# A helical minibinder against a MarR-type protein

## The starting interface

The starting design was a 70-residue minibinder of three helices, set against an HTH marR-type domain-containing protein from Nitrospirota.

Target: MRRVARNGDENRILLVLLLRLVGDFRKILEPLRVTPSQAGVLLYLSHHPDARVTDTATALGVSLATLSRTVTALMHKRWVAKRRAVKDDRVVVLSLTRRGNTLARQIEQRGRPVSATLGERGRRALGMIPKGRRA

Starting design: DDEEEKSSVKIAVKLLIKAFKIMKKLKKKKKKKALEIAQDIKFFLMFFLMQNKKGKKELKKVLKKKKKKQ

Modelled complex:
């Protein structure tokens, strides 16, 4: 087994790990018919009720156009609602419906086991595990 | 418990930064399929970080740095 030595090799190892974790995450989301991007929006709104559309895009690191498309799909499924802010009706805010909140909890619960392995696998992939520990 | 959470957040932040580097490379090479997968990786890591207060703070820092390096 070749040791992790070069930046190119480290990046490749990282990519393989992340592809595996995303695959596991997708398998958890598949029965719920939710994409990873949709899950990201649902989770964000579950912790930030009545979030501004612009703040949501910034927090998720996506363009307004990309967020708009995702939000439209979520509204069609009746998981997300869009409305004007009470203080300033020029400001558009997003919130979860009752169905959306239930789904966000399910996603969080099902995703926790995949998230729980991230620290251990990540430390191994980045060479941060103490020498006395081996897989 | 609290120590394990801090360690996991640090790992997730490092992975997220590396994922952004990989995504930049994939965009330059016009690898559309790989880029879509990398975007899902980004959302997974963001999902993980948004599950706790320390993760949320670190995520905001990472996103701010990405904007400046444009």
């Amino acid at each position: 087994m070749r040791r992790v030595a070069r930046n190119g090799d480290e990046n490749r190892i990282l990519l393989v790990l992340l592809l595996r974790l995303v695959g596991d995450f997708r398998k958890i989301l598949e029965p719920l018919r939710v994409t990873p991007s949709q899950a990201g929006v649902l989770l964000y709104l579950s912790h930030h009720p009545d979030a501004r559309v612009t703040d949501t895009a910034t927090a998720l690191g996506v363009s307004l156009a990309t967020l708009s498309r995702t939000v439209t799909a979520l509204m069609h499924k009746r998981w997300v609602a869009k409305r004007r802010a009470v203080k300033d009706d020029r400001v558009v805010v997003l919130s979860l419906t009752r169905r959306g909140n239930t789904l966000a909890r399910q996603i969080e619960q099902r995703g926790r086991p995949v998230s729980a392995t991230l620290g251990e696998r990540g430390r191994r992939a980045l060479g941060m595990i103490p020498k006395g520990r081996r897989a | 418990d609290d120590e394990e959470e801090k360690s996991s957040v640090k790992i997730a932040v490092k992975l997220l930064i590396k994922a952004f580097k990989i995504m930049k490379k994939l965009k330059k090479k016009k690898k559309k399929k790989a880029l879509e997968i990398a975007q899902d990786i980004k959302f997974f890591l963001m999902f993980f970080l948004m599950q706790n207060k320390k993760g949320k703070k670190e995520l905001k820092k990472v996103l701010k740095k990405k904007k400046k390096k444009q």

Binder helix 2 laid F43, F44, F47, F48 and M50 across a largely hydrophobic target surface, flanked by a salt bridge from D40 to target R26 and a hydrogen bond from K42 to the backbone of target G61. Helix 1 ran past target L14, L18 and G119 to R123, while helix 3 touched target A59.

All structures and binding effects described here came from computation, not experiment. Each candidate was made from, and compared with, the best design so far, called the parent sequence.

## Helix 1 and the contact with the G61 loop

Judged against the starting design, A12L/K42N/F48D was predicted to confer diminished binding. No reliable pose emerged. Binder A12 had grazed target L118, K42 had bonded to G61, and F48 had rested on S115 and L118. A carboxylate beside leucine may have been costly, but the mutations could not be separated.

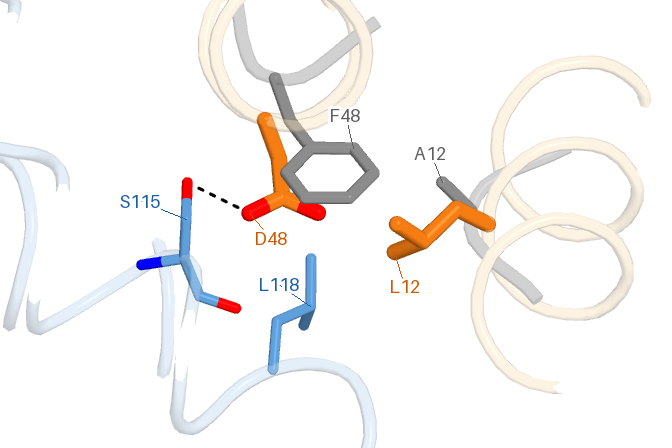
F48D and A12L near target S115 and L118, with old side chains gray, new ones orange and target residues blue. Each close-up shows one of several predicted models, with close polar atoms joined by dashes; the text goes by what most predictions agree on, which may be fewer bonds.

Following A12S/L63M, the binder was predicted to bind more strongly, and this became the parent sequence. In helix 1, S12 sat closer against target L118 and hydrogen-bonded to the G119 backbone, whereas M63 in helix 3 lost the contact with target A59. The new bond was a plausible, though unisolated, cause.

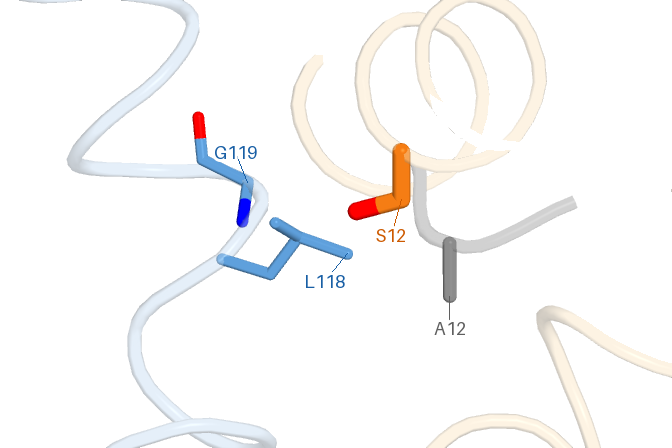
A12S beside target L118 and G119.

The I11L variant was computed to be an impaired binder and was dropped. Binder I11 had met target G122, R123 and M128; leucine exchanged M128 for G119, and binder L15 left target L18. Isoleucine's branching may have fitted this glycine-rich surface better.

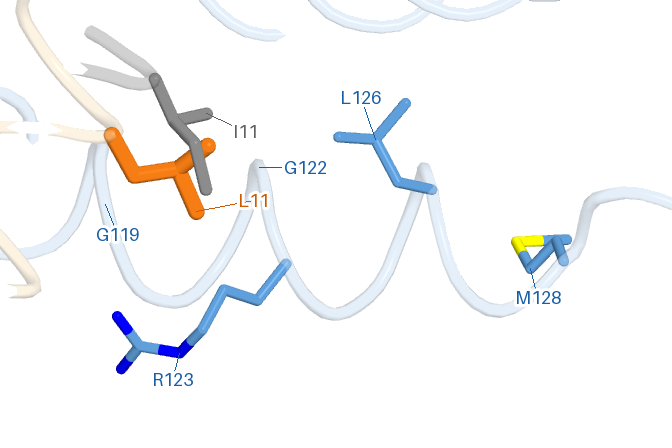
I11L among target G119, G122, R123, L126 and M128.

Against the parent sequence, K42L conferred greatly diminished predicted binding and was rejected. The complex could not be modelled with confidence. Lysine had lain against target G61 and donated a hydrogen bond to its backbone, which a leucine side chain cannot do, suggesting that this bond helped to anchor helix 2.

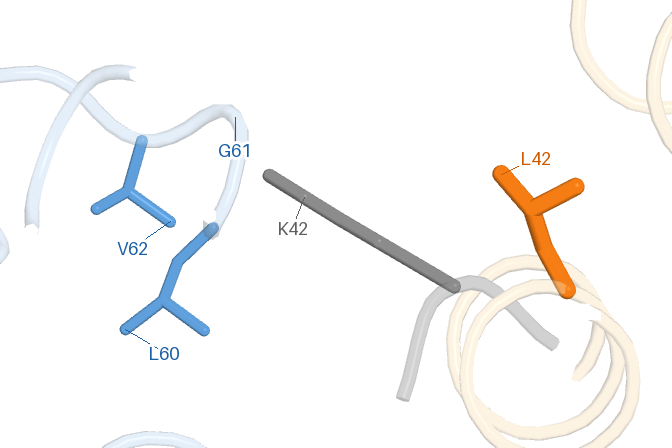
K42L near target L60, G61 and V62, with the variant laid onto the earlier pose.

After K18G, modelled binding was weaker, and lysine was retained. Binder K18 had hydrogen-bonded to target N11 and touched L14; glycine did neither, and S12 also lost its bond to target G119. Glycine's flexibility may have loosened helix 1 as a whole.

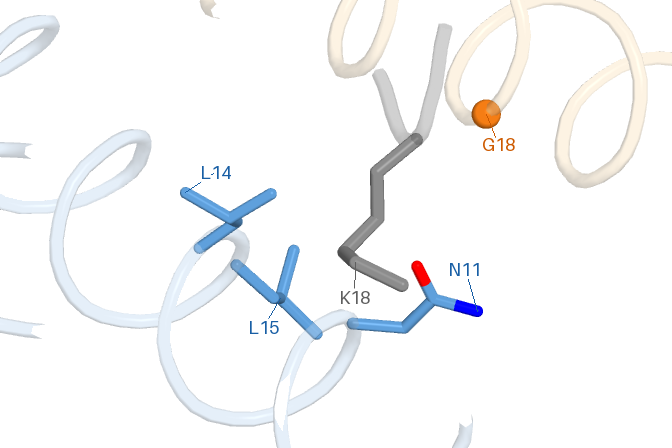
K18G near target N11, L14 and L15.

## Helix 3 and the contacts of its neighbouring helices

K56R gave a predicted improvement and became the parent sequence. Lysine in helix 3 had found no stable partner, but arginine lay against target H47, perhaps because its flat guanidinium group suited the ring. The pose shifted, and binder I41 regained target L18 and V22.

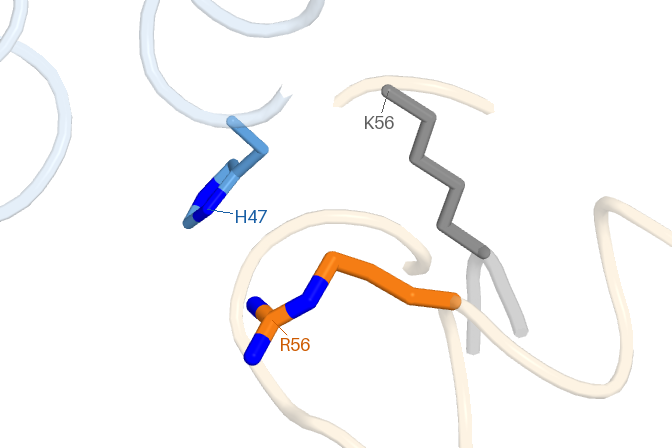
R56 and K56 near target H47, with the old binder laid onto the new pose.

Relative to this parent sequence, M46Y/R56H was predicted to confer much poorer binding and was discarded. Binder M46 had rested on target L60, and R56 on H47. Both flexible side chains became rigid rings, but without a trustworthy pose neither could be singled out.

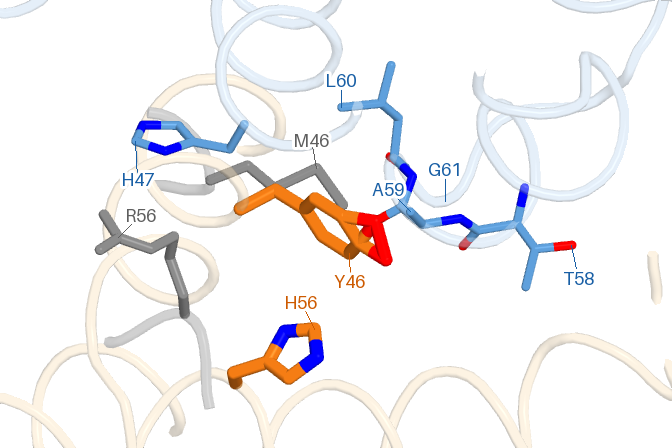
M46Y and R56H near target H47, T58, A59, L60 and G61.

Following I11S/K18R, the binder was expected to bind more weakly, so neither mutation was kept. In a shifted pose, S11 hydrogen-bonded to target R123, while R18 formed a salt bridge with E10 and a hydrogen bond with N11. These polar gains perhaps failed to offset the loss of hydrophobic contact, as position 11 left target G122, binder L15 left L18 and I41 left V22.

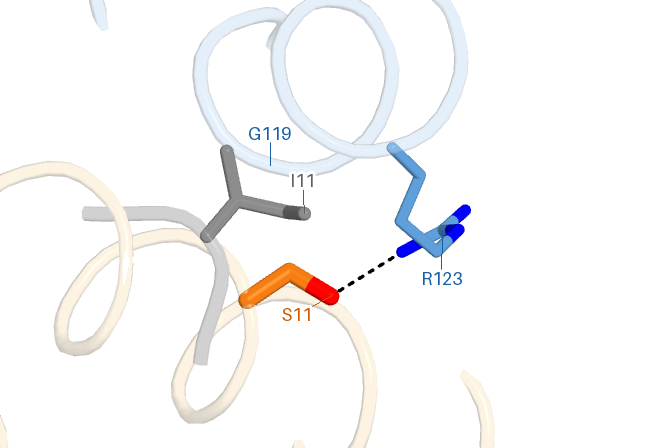
I11S near target G119 and R123, with the old binder laid onto the new pose.

The predicted verdict on I41V/F44L/R56A was severe impairment, and it was set aside. The pose moved and each side chain lost contact: V41 only brushed target V22, L44 kept L21 but not V22 or F25, and A56 could not reach H47. An underfilled interface was the likely explanation.

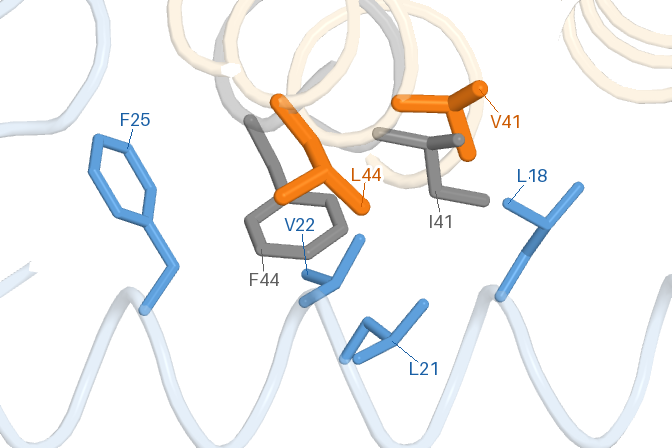
F44L and I41V against target L18, L21, V22 and F25.

Compared with the parent sequence, I11V/K42E conferred sharply reduced predicted binding and was abandoned. No dependable pose was found. Valine shortened the side chain facing target G122, and glutamate could not replace lysine as a donor to the L60 and G61 backbone. The result echoed K42L, although I11V may have contributed.

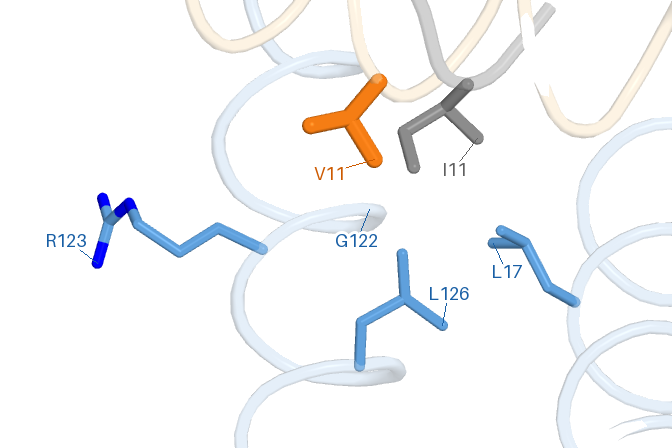
I11V near target L17, G122, R123 and L126, with the variant laid onto the earlier pose.

## The target surface from V114 to L126

With S7A/K31E/F48V, modelled binding was much stronger, and all three mutations passed into the parent sequence. Binder position 7 moved from target G119 to R123, while E31, in a loop, made no lasting contact. V48 met target S115 and L118, where phenylalanine had met V114 and S115, and binder F44 gained L18 and V114. The smaller valine may have let F44 settle, although no candidate tested it alone.

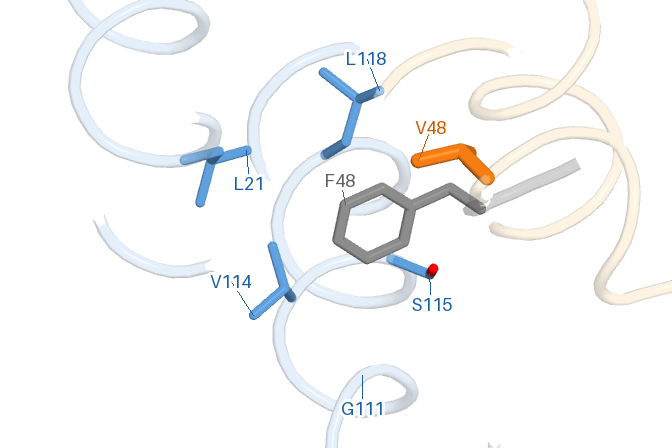
F48V among target L21, G111, V114, S115 and L118.

S8D/K14M was computed to be an improved binder and was carried forward. Serine had only skimmed target S115 and G119, whereas D8 touched G119 and formed a salt bridge with R123, as binder E4 now also did. M14 reached target L126, where lysine had had no partner. Either charge pairing or added hydrophobic contact could have explained the gain.

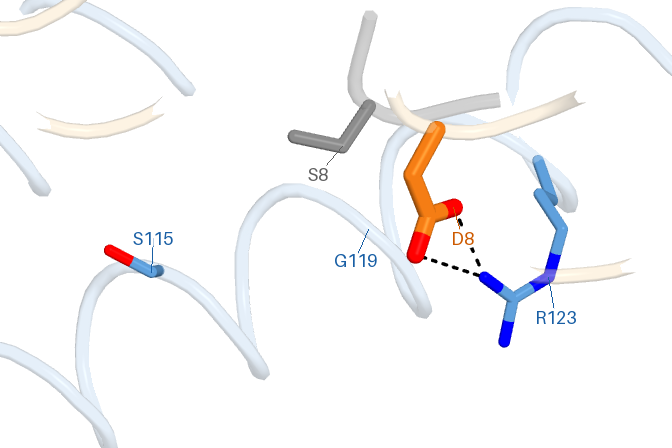
S8D beside target S115, G119 and R123.

## The rim of the interface and the face of helix 2

Judged against the parent sequence, K18H conferred essentially no change in predicted binding and was not adopted. Binder K18 by now scarcely reached target N11, so histidine's lack of contact probably cost little. New contacts from binder E4 to target P130 and R133 brought no net benefit.

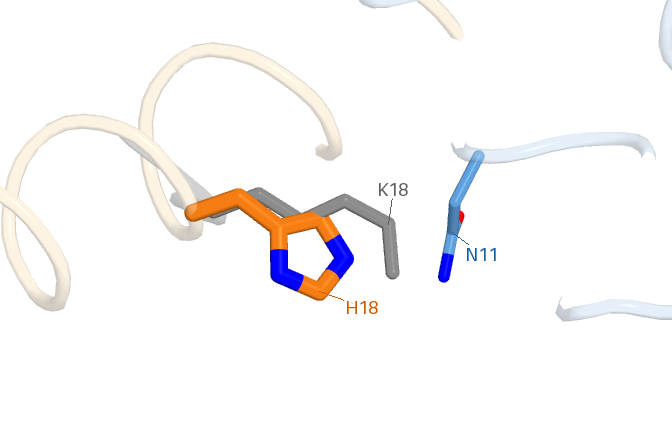
K18H near target N11.

Following K42F/F43Y, predicted binding weakened, and the parent sequence stood. Y43 preserved the contacts with target P36 and S37, but F42 merely grazed L60 and gave up the backbone hydrogen bonds. That loss was the likelier cause, given K42L, although binder F44 also left target L118.

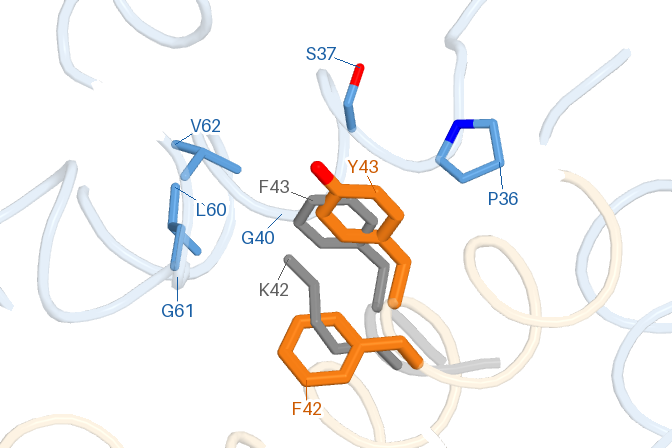
F43Y and K42F near target P36, S37, G40, L60, G61 and V62.

The M50K variant was modelled as a far poorer binder and was rejected. Methionine had nestled against target L43 and Y44, whereas lysine made only glancing contact with G40, Y44 and L60. Binder R56 also lost target H47. A charge was probably ill suited to this hydrophobic site.

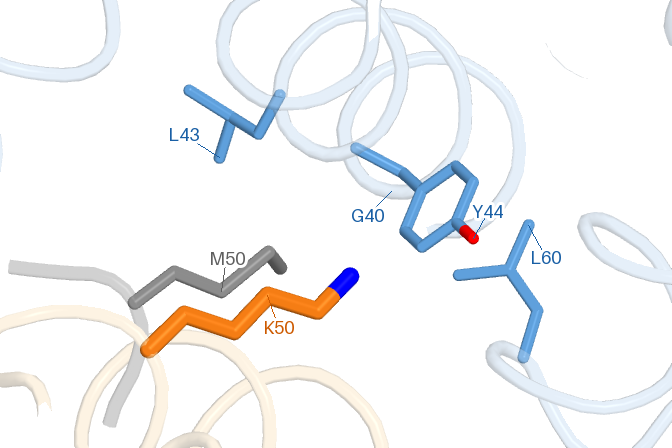
M50K among target G40, L43, Y44 and L60.

Relative to the parent sequence, I37L/K60A left predicted binding about the same and was not retained. L37 in helix 2 met target L19 more fully than isoleucine had, to no evident advantage, and position 60 in helix 3 had no steady partner with either residue.

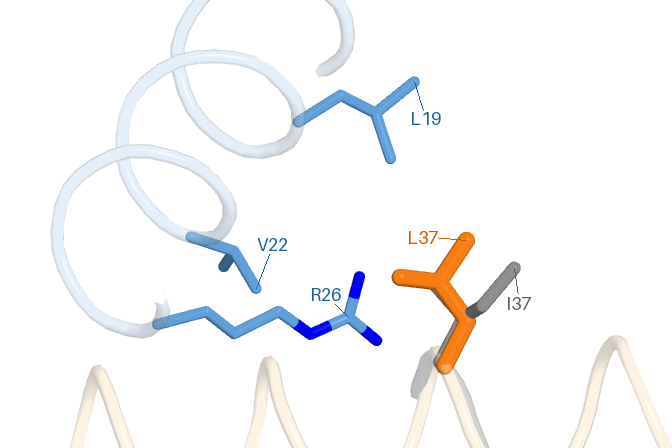
I37L near target L19, V22 and R26.

After I37L/I41A/K66N, the binder was expected to bind about as strongly as before, so the parent sequence remained. L37 again met target L19, A41 touched L18 in place of V22, and position 66 stayed out of contact. A small residue was thus tolerated at binder position 41, at least alongside these mutations.

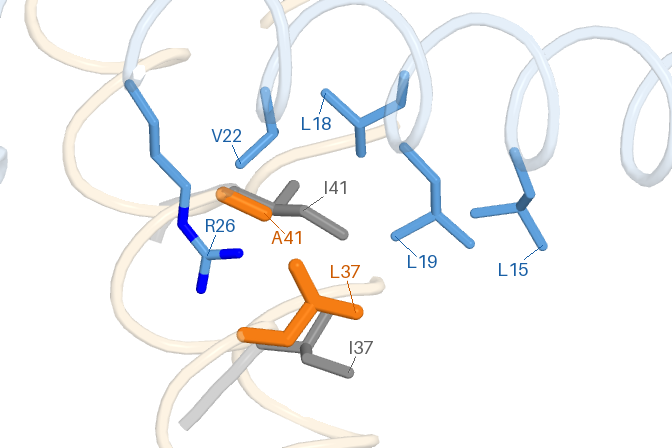
I41A and I37L near target L15, L18, L19, V22 and R26.

The computed verdict on D40W/M50L was heavy impairment, and it was discarded. W40 spread over target V22, F25, R26, L29 and P36 but forfeited the R26 salt bridge, while L50 kept L43 and exchanged Y44 for H47. The pose shifted and binder I11 lost target L126, so the added bulk may have displaced the binder, though either mutation could have been responsible.

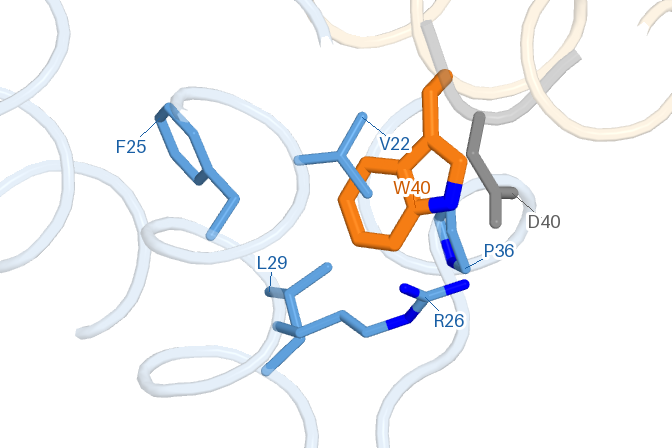
D40W against target V22, F25, R26, L29 and P36.

## The interface as a whole

The best design carried S7A/S8D/A12S/K14M/K31E/F48V/K56R/L63M. It was predicted to bind far better than the starting design, with a confidently modelled interface.

Final design: DDEEEKADVKISVMLLIKAFKIMKKLKKKKEKKALEIAQDIKFFLMFVLMQNKKGRKELKKVMKKKKKKQ

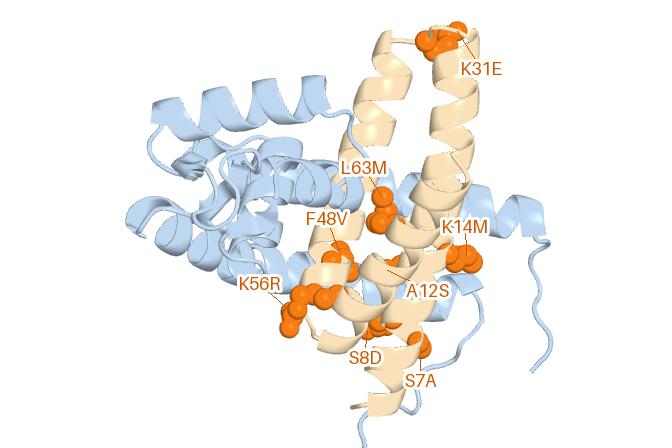
The final complex, with the target pale blue, the binder pale orange and side chains that differ from the start as orange spheres.

The predictions favored a hydrophobic core on binder helix 2, with F44 against target L18, L21, V22, F25, V114 and L118, F47 between F25 and I107, and M50 against L43 and Y44. A modest hydrophobic side chain at position 48 appeared to suit target S115 and L118. Around this core, they favored K42 bonding to the target L60 and G61 backbone, R56 against H47 and, less certainly, D40 paired with R26. On helix 1, the preferred arrangement placed I11 and M14 by target L126, acidic residues at positions 4 and 8 by R123, and a small serine at position 12.

Every candidate that replaced K42 or I11 had weaker predicted binding, as did those with lysine at position 50 or glycine at position 18. Evidence from combined mutations also argued against shrinking F44, charging position 48, or placing bulky rings at positions 40 and 46. Additional contacts alone did not ensure better predicted binding, and the models favored side chains matched in size and chemistry to the target surface opposite them.